The target is the endolytic peptidoglycan transglycosylase RlpA from Burkholderiales.

Target sequence: MALVTVERTDDEPDPDDDPEAGEELGRGGASWYGIRFHNRRTASGERFDMGALTAAHRTLPFGAMVCVRSLVNGKQVVVRVTDRGPGSPQRIIDLSRAAAEALDMLGTGIKQVALSKPSSVTGRCVR

Starting binder: SSKLSKEELDEPIKGLAEFVLEELGKKYGIKDLEKNPEWYKKAYELLKKEFDKIADEEEEEVYRKGEEILDKVIEKVKIILLNQ

A model of the two together, with the target as the first chain:
């Protein structure tokens, strides 16, 4: 067994030392994909899985992780951008069914959300 | 007009049957439930029974009602699964 002596300092980075964590990316309307889209190809080329935490956004890169906070109830979820859209200016994001369920927004209508960057250290929403 | 026939619903129903079992498997810790042929057949037949009642309606209406059908079938399959 090889022993390695490691010196530590009191200045270790805080796991929450991501200066971009919590950066707001926009506010606006959100809806979610209905069942008709399940297994259809998205703009990223992957098939839509309504049980995965994913979303459509007009401009964020495919694979981007986005914190979605409901402005109605304060619930939050992290989604991966896989698709383009929505086409309607009333919405800034369309969520998978799983993501909408996590925000307690399954149902009709457009719900208001805030988008932000999650922590790159924890992968979680900051607020 | 964009009506959905029973035949056109077959592939969507297959996908929803897999989803029903994937969701219940995740919730109750049952690996590969959606790959079990007997359970797949139960989920598929329950979905088909309900979707057949609304086949040939307008596509938008079929999928709108289909959201309620999905929730109902998830609950039915859950009850069967938990009573074994």
């Amino acid at each position: 067994m090889a022993l390695v002596t490691v010196e530590r300092t009191d200045d270790e980075p805080d796991p929450d030392d991501d200066p971009e964590a919590g950066e707001e990316l926009g506010r606006g309307g959100a809806s979610w994909y209905g069942i008709r889209f399940h297994n259809r190809r998205t703009a990223s080329g992957e098939r839509f899985d309504m049980g995965a935490l994913t979303a459509a956004h007009r401009t964020l890169p495919f694979g981007a992780m986005v914190c979605v906070r409901s402005l109605v109830n304060g619930k939050q979820v992290v989604v991966r951008v896989t698709d383009r859209g929505p086409g309607s200016p009333q919405r800034i994001i369309d969520l998978s069914r799983a993501a909408a369920e996590a925000l307690d927004m399954l149902g009709t209508g457009i719900k208001q959300v805030a988008l932000s960057k999650p922590s790159s250290v924890t992968g979680r929403c900051v607020r | 007009s964009s009506k959905l026939s029973k035949e056109e619903l077959d592939e969507p129903i297959k996908g929803l049957a897999e989803f029903v079992l994937e969701e219940l498997g995740k919730k109750y810790g049952i690996k590969d439930l959606e790959k079990n042929p007997e359970w797949y057949k139960k989920a598929y037949e329950l979905l088909k029974k309900e979707f057949d009642k609304i086949a040939d309606e307008e596509e938008e209406e079929v999928y709108r009602k289909g959201e309620e059908i999905l929730d109902k079938v998830i609950e039915k399959v859950k009850i069967i699964l938990l009573n074994q």

All structures and binding changes here are computed predictions, not measurements.

The first variant makes the substitutions Y63L and E67D in the binder's third helix. Tyr63 rests on target Ile35 and Arg36, while Glu67 touches target Trp32 and Ile35 and hydrogen-bonds to the Ile35 backbone. How well does this variant bind? Probably far less well than before. No reliable pose emerges, perhaps because leucine cannot replace the broad tyrosine ring, though either change could be responsible. The starting design remains the parent.

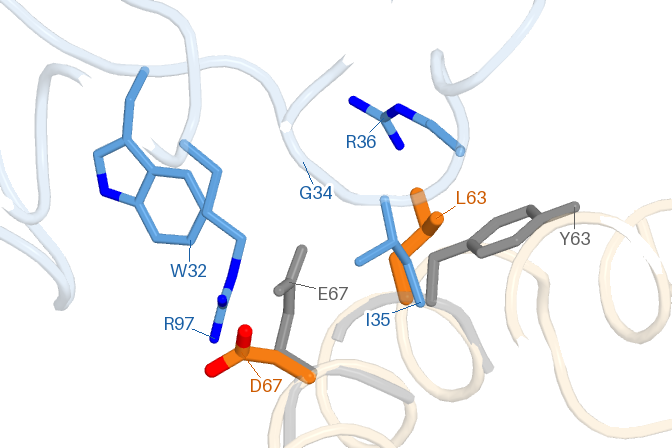
Y63L and E67D are laid onto the parent's pose, with old side chains gray, new ones orange, and target residues, including Trp32, Ile35 and Arg36, blue. Each close-up shows one of several predicted models, with close polar atoms joined by dashes; the discussion ignores those that don't recur across predictions.

Binder Glu60 only grazes target Arg36. Does E60D, with Y63Q and E67Q at the two positions beside target Ile35, tend to improve or spoil binding? It tends to spoil predicted binding. The binder's placement becomes uncertain. Losing the aromatic ring is again a possible cause, but the three effects cannot be separated.

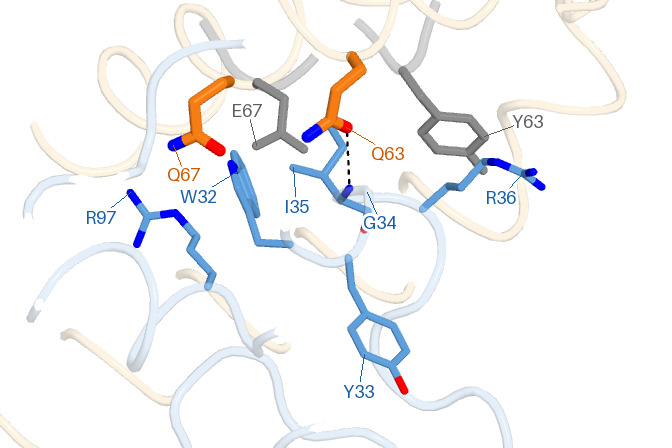
Y63Q and E67Q are shown near target Trp32, Ile35 and Arg36.

Phe51, in the binder's second helix, lightly touches target Ile35. Is F51Y, paired with E60D near target Arg36, an upgrade? No, a large predicted downgrade. The complex has no dependable arrangement. An added hydroxyl may be unwelcome beside a hydrophobic side chain, although the shorter acid could also matter.

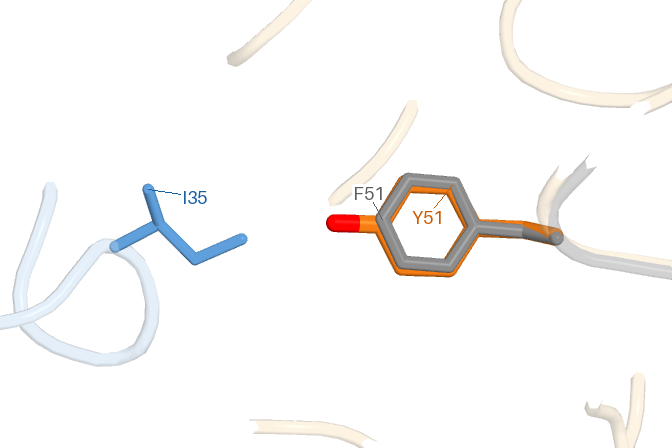
F51Y is overlaid on the parent's pose beside target Ile35.

In the binder's first helix, Gly15 brushes target His38 and Asn39, and Leu16 lies against target Ile35; Ser2, in a loop, has no lasting contact. After S2E, G15A and L16I, does the binder attach better? No, it is predicted to attach about as before. Ala15 now rests on target Asn39, and Ile16 keeps the Ile35 contact, suggesting that a similar branched hydrocarbon can serve there. These substitutions are not carried forward.

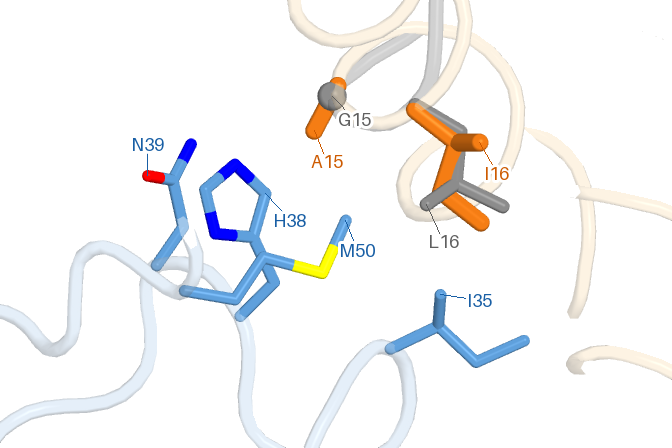
G15A and L16I appear with target Ile35, His38 and Asn39.

Binder Phe19 lies against target Met50 and Gly51, while binder Leu70 skims target Ile35, Met50 and Arg97. After F19L and L70M, how well does the binder bind? Probably much less well. It cannot be placed with confidence. Both replacements are hydrophobic, so shape and size seem to matter too.

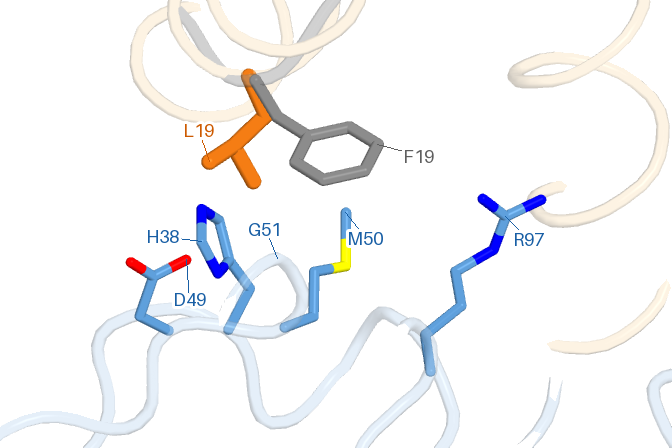
F19L is superimposed on the parent's pose near target Met50, Gly51 and Arg97.

Do Y63L, E67I and L70Y, which replace three binder residues bordering target Ile35, improve or spoil binding? They are predicted to spoil it badly. No clear pose remains. An isoleucine side chain cannot make the hydrogen bond that Glu67 offers to the target backbone, which may add to the cost of removing one ring and introducing another elsewhere.

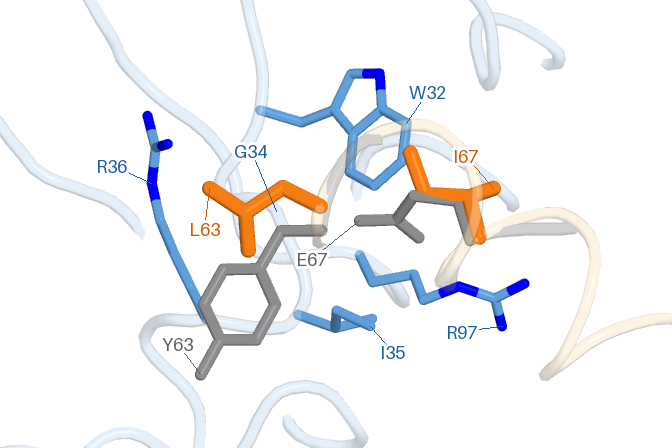
Y63L and E67I are laid onto the parent's pose by target Trp32, Ile35 and Arg36.

Binder Leu16 touches target Ile35, and binder Glu23 sits near the likewise negative target Glu101. Is L16M with E23M an upgrade? No, a steep downgrade in the prediction. There are no trustworthy new contacts to examine. Removing a repulsion ought to help, so methionine may fit poorly at one or both sites.

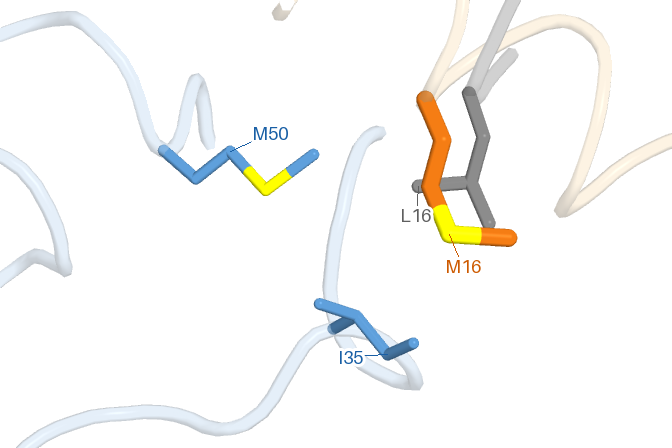
L16M is shown with target Ile35 and Met50.

Binder Lys26 and Glu60 make only glancing contact with target Gly51 and Arg36, respectively. With K26E and E60Q, does the binder attach better? No, it is expected to attach far less well. The pose is unresolved, and such faint contacts do not explain so large a loss.

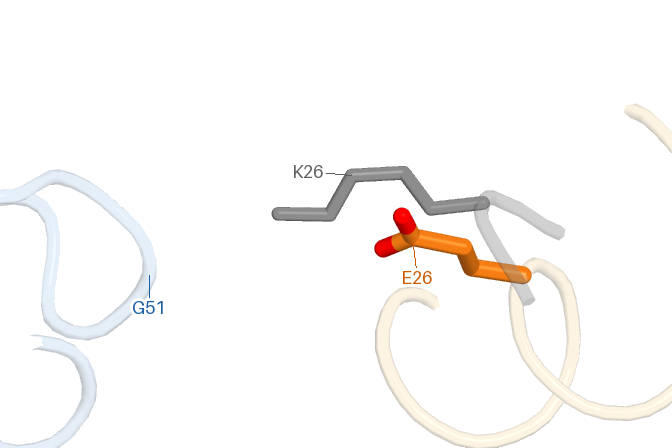
K26E appears beside target Gly51.

L16I, F19V and E67R alter the binder residues touching target Ile35, Met50 and Trp32, among others. How well does this variant bind? Probably far less well than the parent. No convincing complex emerges. Since L16I is tolerated in an earlier variant, suspicion falls on the small valine or on the charge reversal near target Arg97.

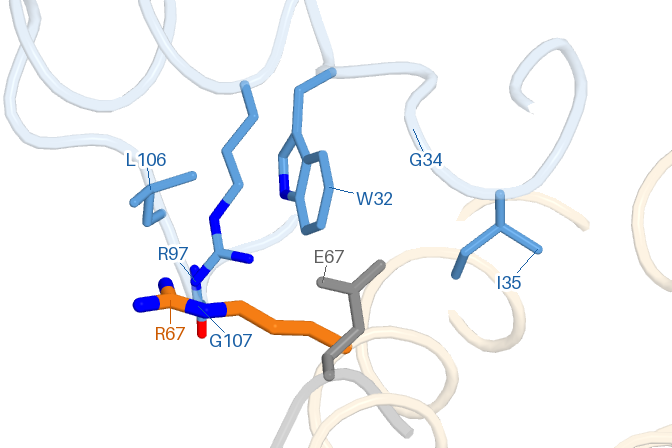
E67R is shown among target Trp32, Ile35, Arg97 and Leu106.

Binder Phe19 covers target Met50, binder Glu23 lies near target Glu101, and binder Leu70 grazes target Ile35. Do F19R, E23T and L70I help or spoil binding? They spoil it severely in the prediction. The binding position is uncertain, plausibly in part because a charged arginine is a poor substitute for a ring against methionine.

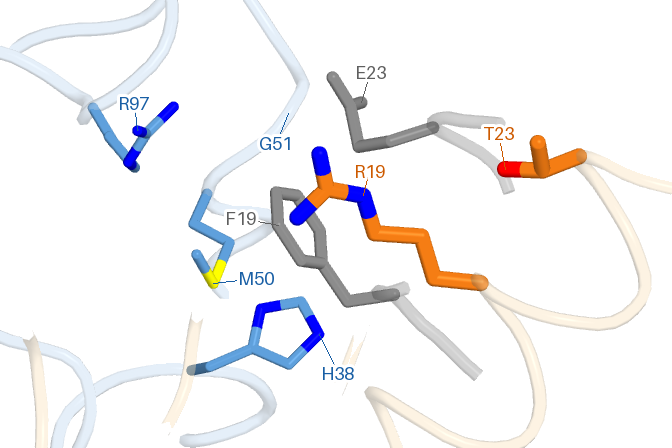
F19R and E23T appear with target Met50, Gly51 and Arg97.

Binder Asp71 forms a salt bridge with target Arg97. Is D71T an upgrade when combined with K26L, near target Gly51, and E67M, at the hydrogen bond to target Ile35? No, a major predicted downgrade. The variant finds no reliable pose. It gives up two acidic groups with specific partners, which may help hold the third helix in position.

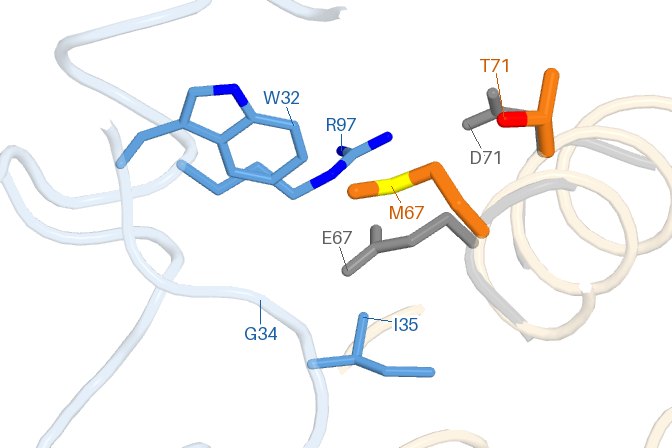
E67M and D71T are overlaid on the parent's pose near target Trp32, Ile35 and Arg97.

E23Y replaces the binder's acid near target Glu101, I30V changes a loop residue without steady contact, and E67D shortens the acid bonded to target Ile35. Does the binder attach better than before? Yes, it is predicted to attach better, and this variant becomes the parent.

Tyr23 rests against target Glu101 and hydrogen-bonds to it, apparently turning a repulsion into an attraction. Asp67 keeps the backbone hydrogen bond and touches target Gly34 and Ile35, leaving Trp32. Binder Phe51 and Leu70 now settle against target Ile35, and binder Glu59 against target Arg36. The shorter acid may allow a closer fit, but no substitution can be credited alone. E67D also occurs in the first variant, which makes Y63L the likelier cause of that loss.

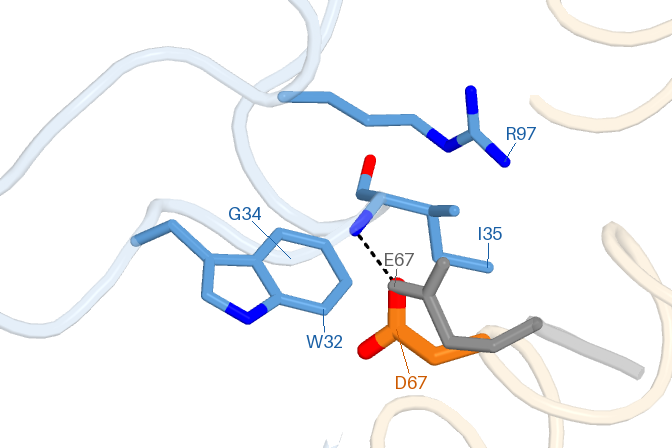
E67D is shown with target Trp32, Gly34, Ile35 and Arg97.

In this parent, Phe19 contacts target Met50 and Arg97, and Tyr23 bonds to target Glu101. After F19Y and Y23R, how well does the binder bind? Probably less well than before. Tyr19 retains only the Met50 packing. Arg23 forms a salt bridge with target Glu101 but also approaches the positive target Arg97, so repulsion or lost packing may outweigh the new charge pair.

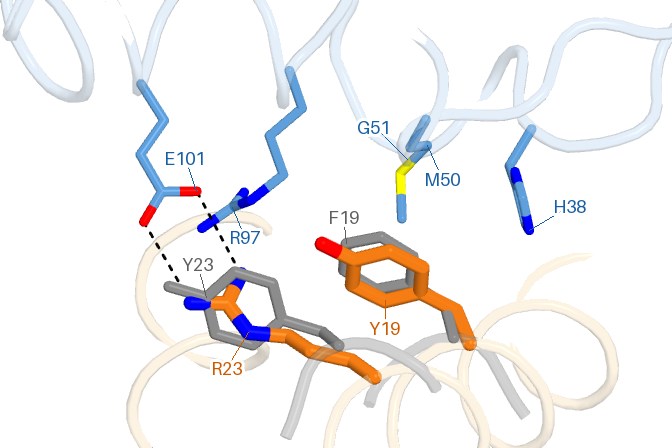
F19Y and Y23R appear near target Met50, Arg97 and Glu101.

Binder Phe51 and Leu70 both lean on target Ile35, and binder Phe19 on target Met50 and Arg97. Do F19L, F51L and L70F tend to improve or spoil binding? They spoil predicted binding considerably. No pose can be trusted, which suggests that rings and branched chains are not freely interchangeable across these sites.

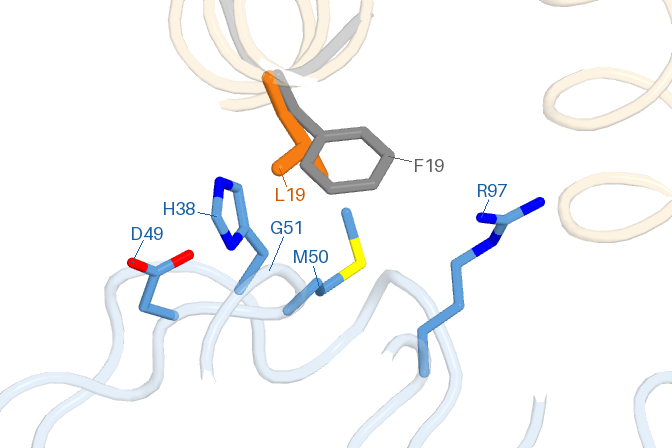
F19L is laid onto the parent's pose beside target His38, Met50 and Arg97.

Neither Pro12, in the binder's first helix, nor Glu68, in its third, touches the target consistently. Is P12L with E68K an upgrade? Yes, a predicted upgrade, and both substitutions pass into the parent. Leu12 joins the side chains around target Ile35, Lys68 makes no steady contact, and binder Glu59 loses its packing against target Arg36. Fuller burial of Ile35 is a plausible reason, and removing proline may also steady the helix, though the charge reversal could contribute.

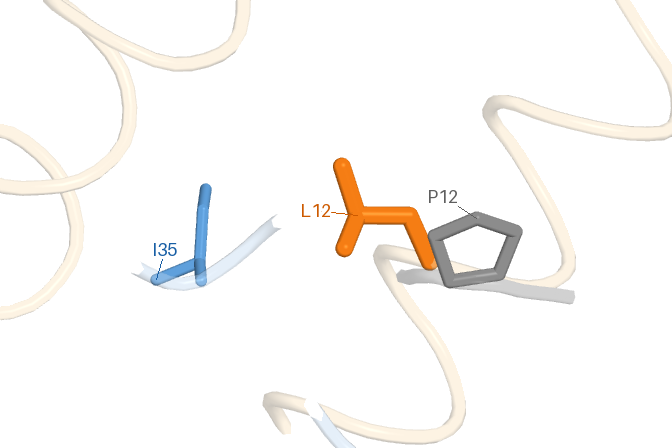
P12L is shown beside target Ile35.

Binder Ser2 and Glu58 lie in loops and Glu22 in the first helix, all without lasting target contact in this parent. After S2R, E22K and E58P, does the binder attach better? Yes, it is expected to, and this variant becomes the parent. The new residues make no steady contact either, so contacts do not explain the gain. A less negative surface or a stiffer loop might play a part.

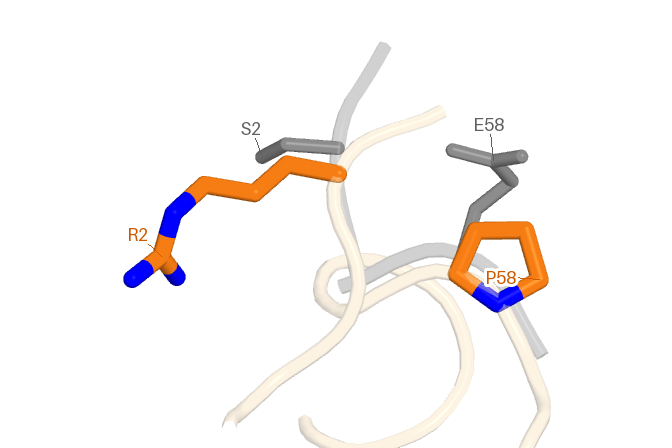
S2R and E58P are shown with no target residue close enough to draw.

Binder Tyr63 now hydrogen-bonds to target Arg40 as well as touching Ile35 and Arg36. How well does the binder bind after Y63E, together with G15S near target Asn39 and F19V against target Met50? Probably far less well. Its placement is unreliable, perhaps because two aromatic contact surfaces disappear at once.

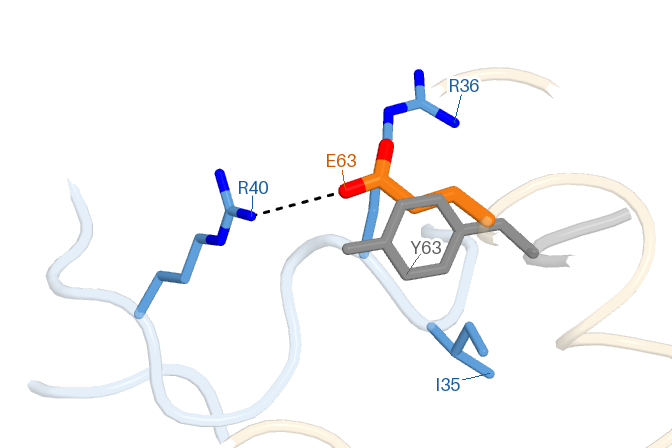
Y63E appears with target Ile35, Arg36 and Arg40.

In the parent, Glu59 forms a salt bridge with target Arg36, Gly66 just reaches target Ile35, and Phe19 rests on target Met50 and Arg97. Do F19W, E59N and G66A improve or spoil binding? They are predicted to spoil it greatly. No clear pose results. The larger ring or the added methyl group may crowd the interface, and asparagine lacks the charge for the salt bridge.

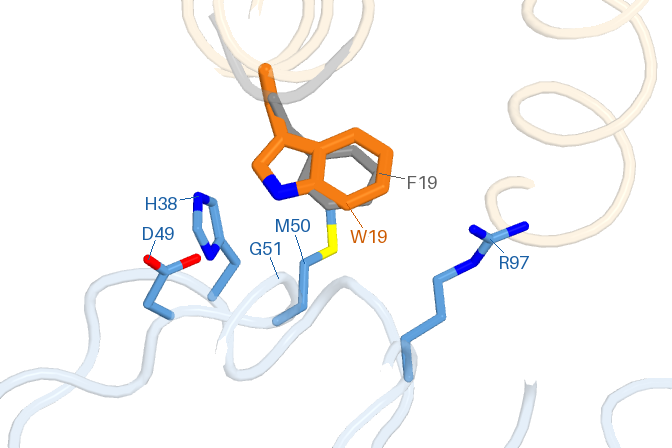
F19W is shown near target His38, Met50 and Arg97.

Binder Asp67 lies against target Gly34 and Ile35 and bonds to the latter's backbone, while binder Leu70 now only skims target Ile35, Met50 and Arg97. Is D67N with L70I an upgrade? No, a predicted downgrade. Asn67 keeps the hydrogen bond but loses the packing, and Ile70 grazes only Ile35. A close fit seems to matter in addition to the bond itself.

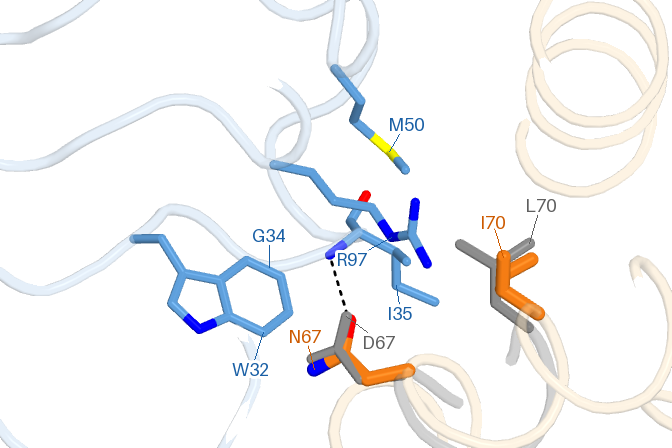
D67N and L70I appear with target Gly34, Ile35, Met50 and Arg97.

The best design carries S2R, P12L, E22K, E23Y, I30V, E58P, E67D and E68K. Its interface is modelled with confidence, and it is predicted to bind far better than the starting binder.

Final binder: SRKLSKEELDELIKGLAEFVLKYLGKKYGVKDLEKNPEWYKKAYELLKKEFDKIADEPEEEVYRKGDKILDKVIEKVKIILLNQ

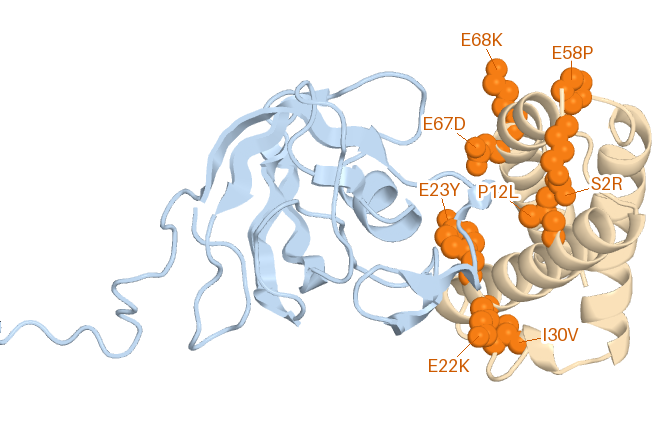
The whole final complex shows the target in pale blue, the binder in pale orange, and side chains that differ from the start as orange spheres.

The predictions favor a binder that surrounds target Ile35 with hydrophobic side chains from all three helices: Leu12, Leu16, Phe51 and Tyr63, the last also reaching target Arg36 and Arg40. Beside them, they favor a short acid at binder position 67, which fits against target Gly34 and hydrogen-bonds to the Ile35 backbone. At the neighboring patch, they favor phenylalanine at binder position 19, against target Met50 and Arg97, and a neutral hydrogen-bond donor, tyrosine, at position 23, facing target Glu101. Binder Glu59 and Asp71 complete the interface through salt bridges with target Arg36 and Arg97.

The predictions argue against placing like charges near target Glu101 or Arg97, and against replacing binder Phe19, Phe51, Tyr63 or Leu70. Every variant that changes one of those four fares worse, even with a similar side chain, although each also carries other substitutions that may share the blame.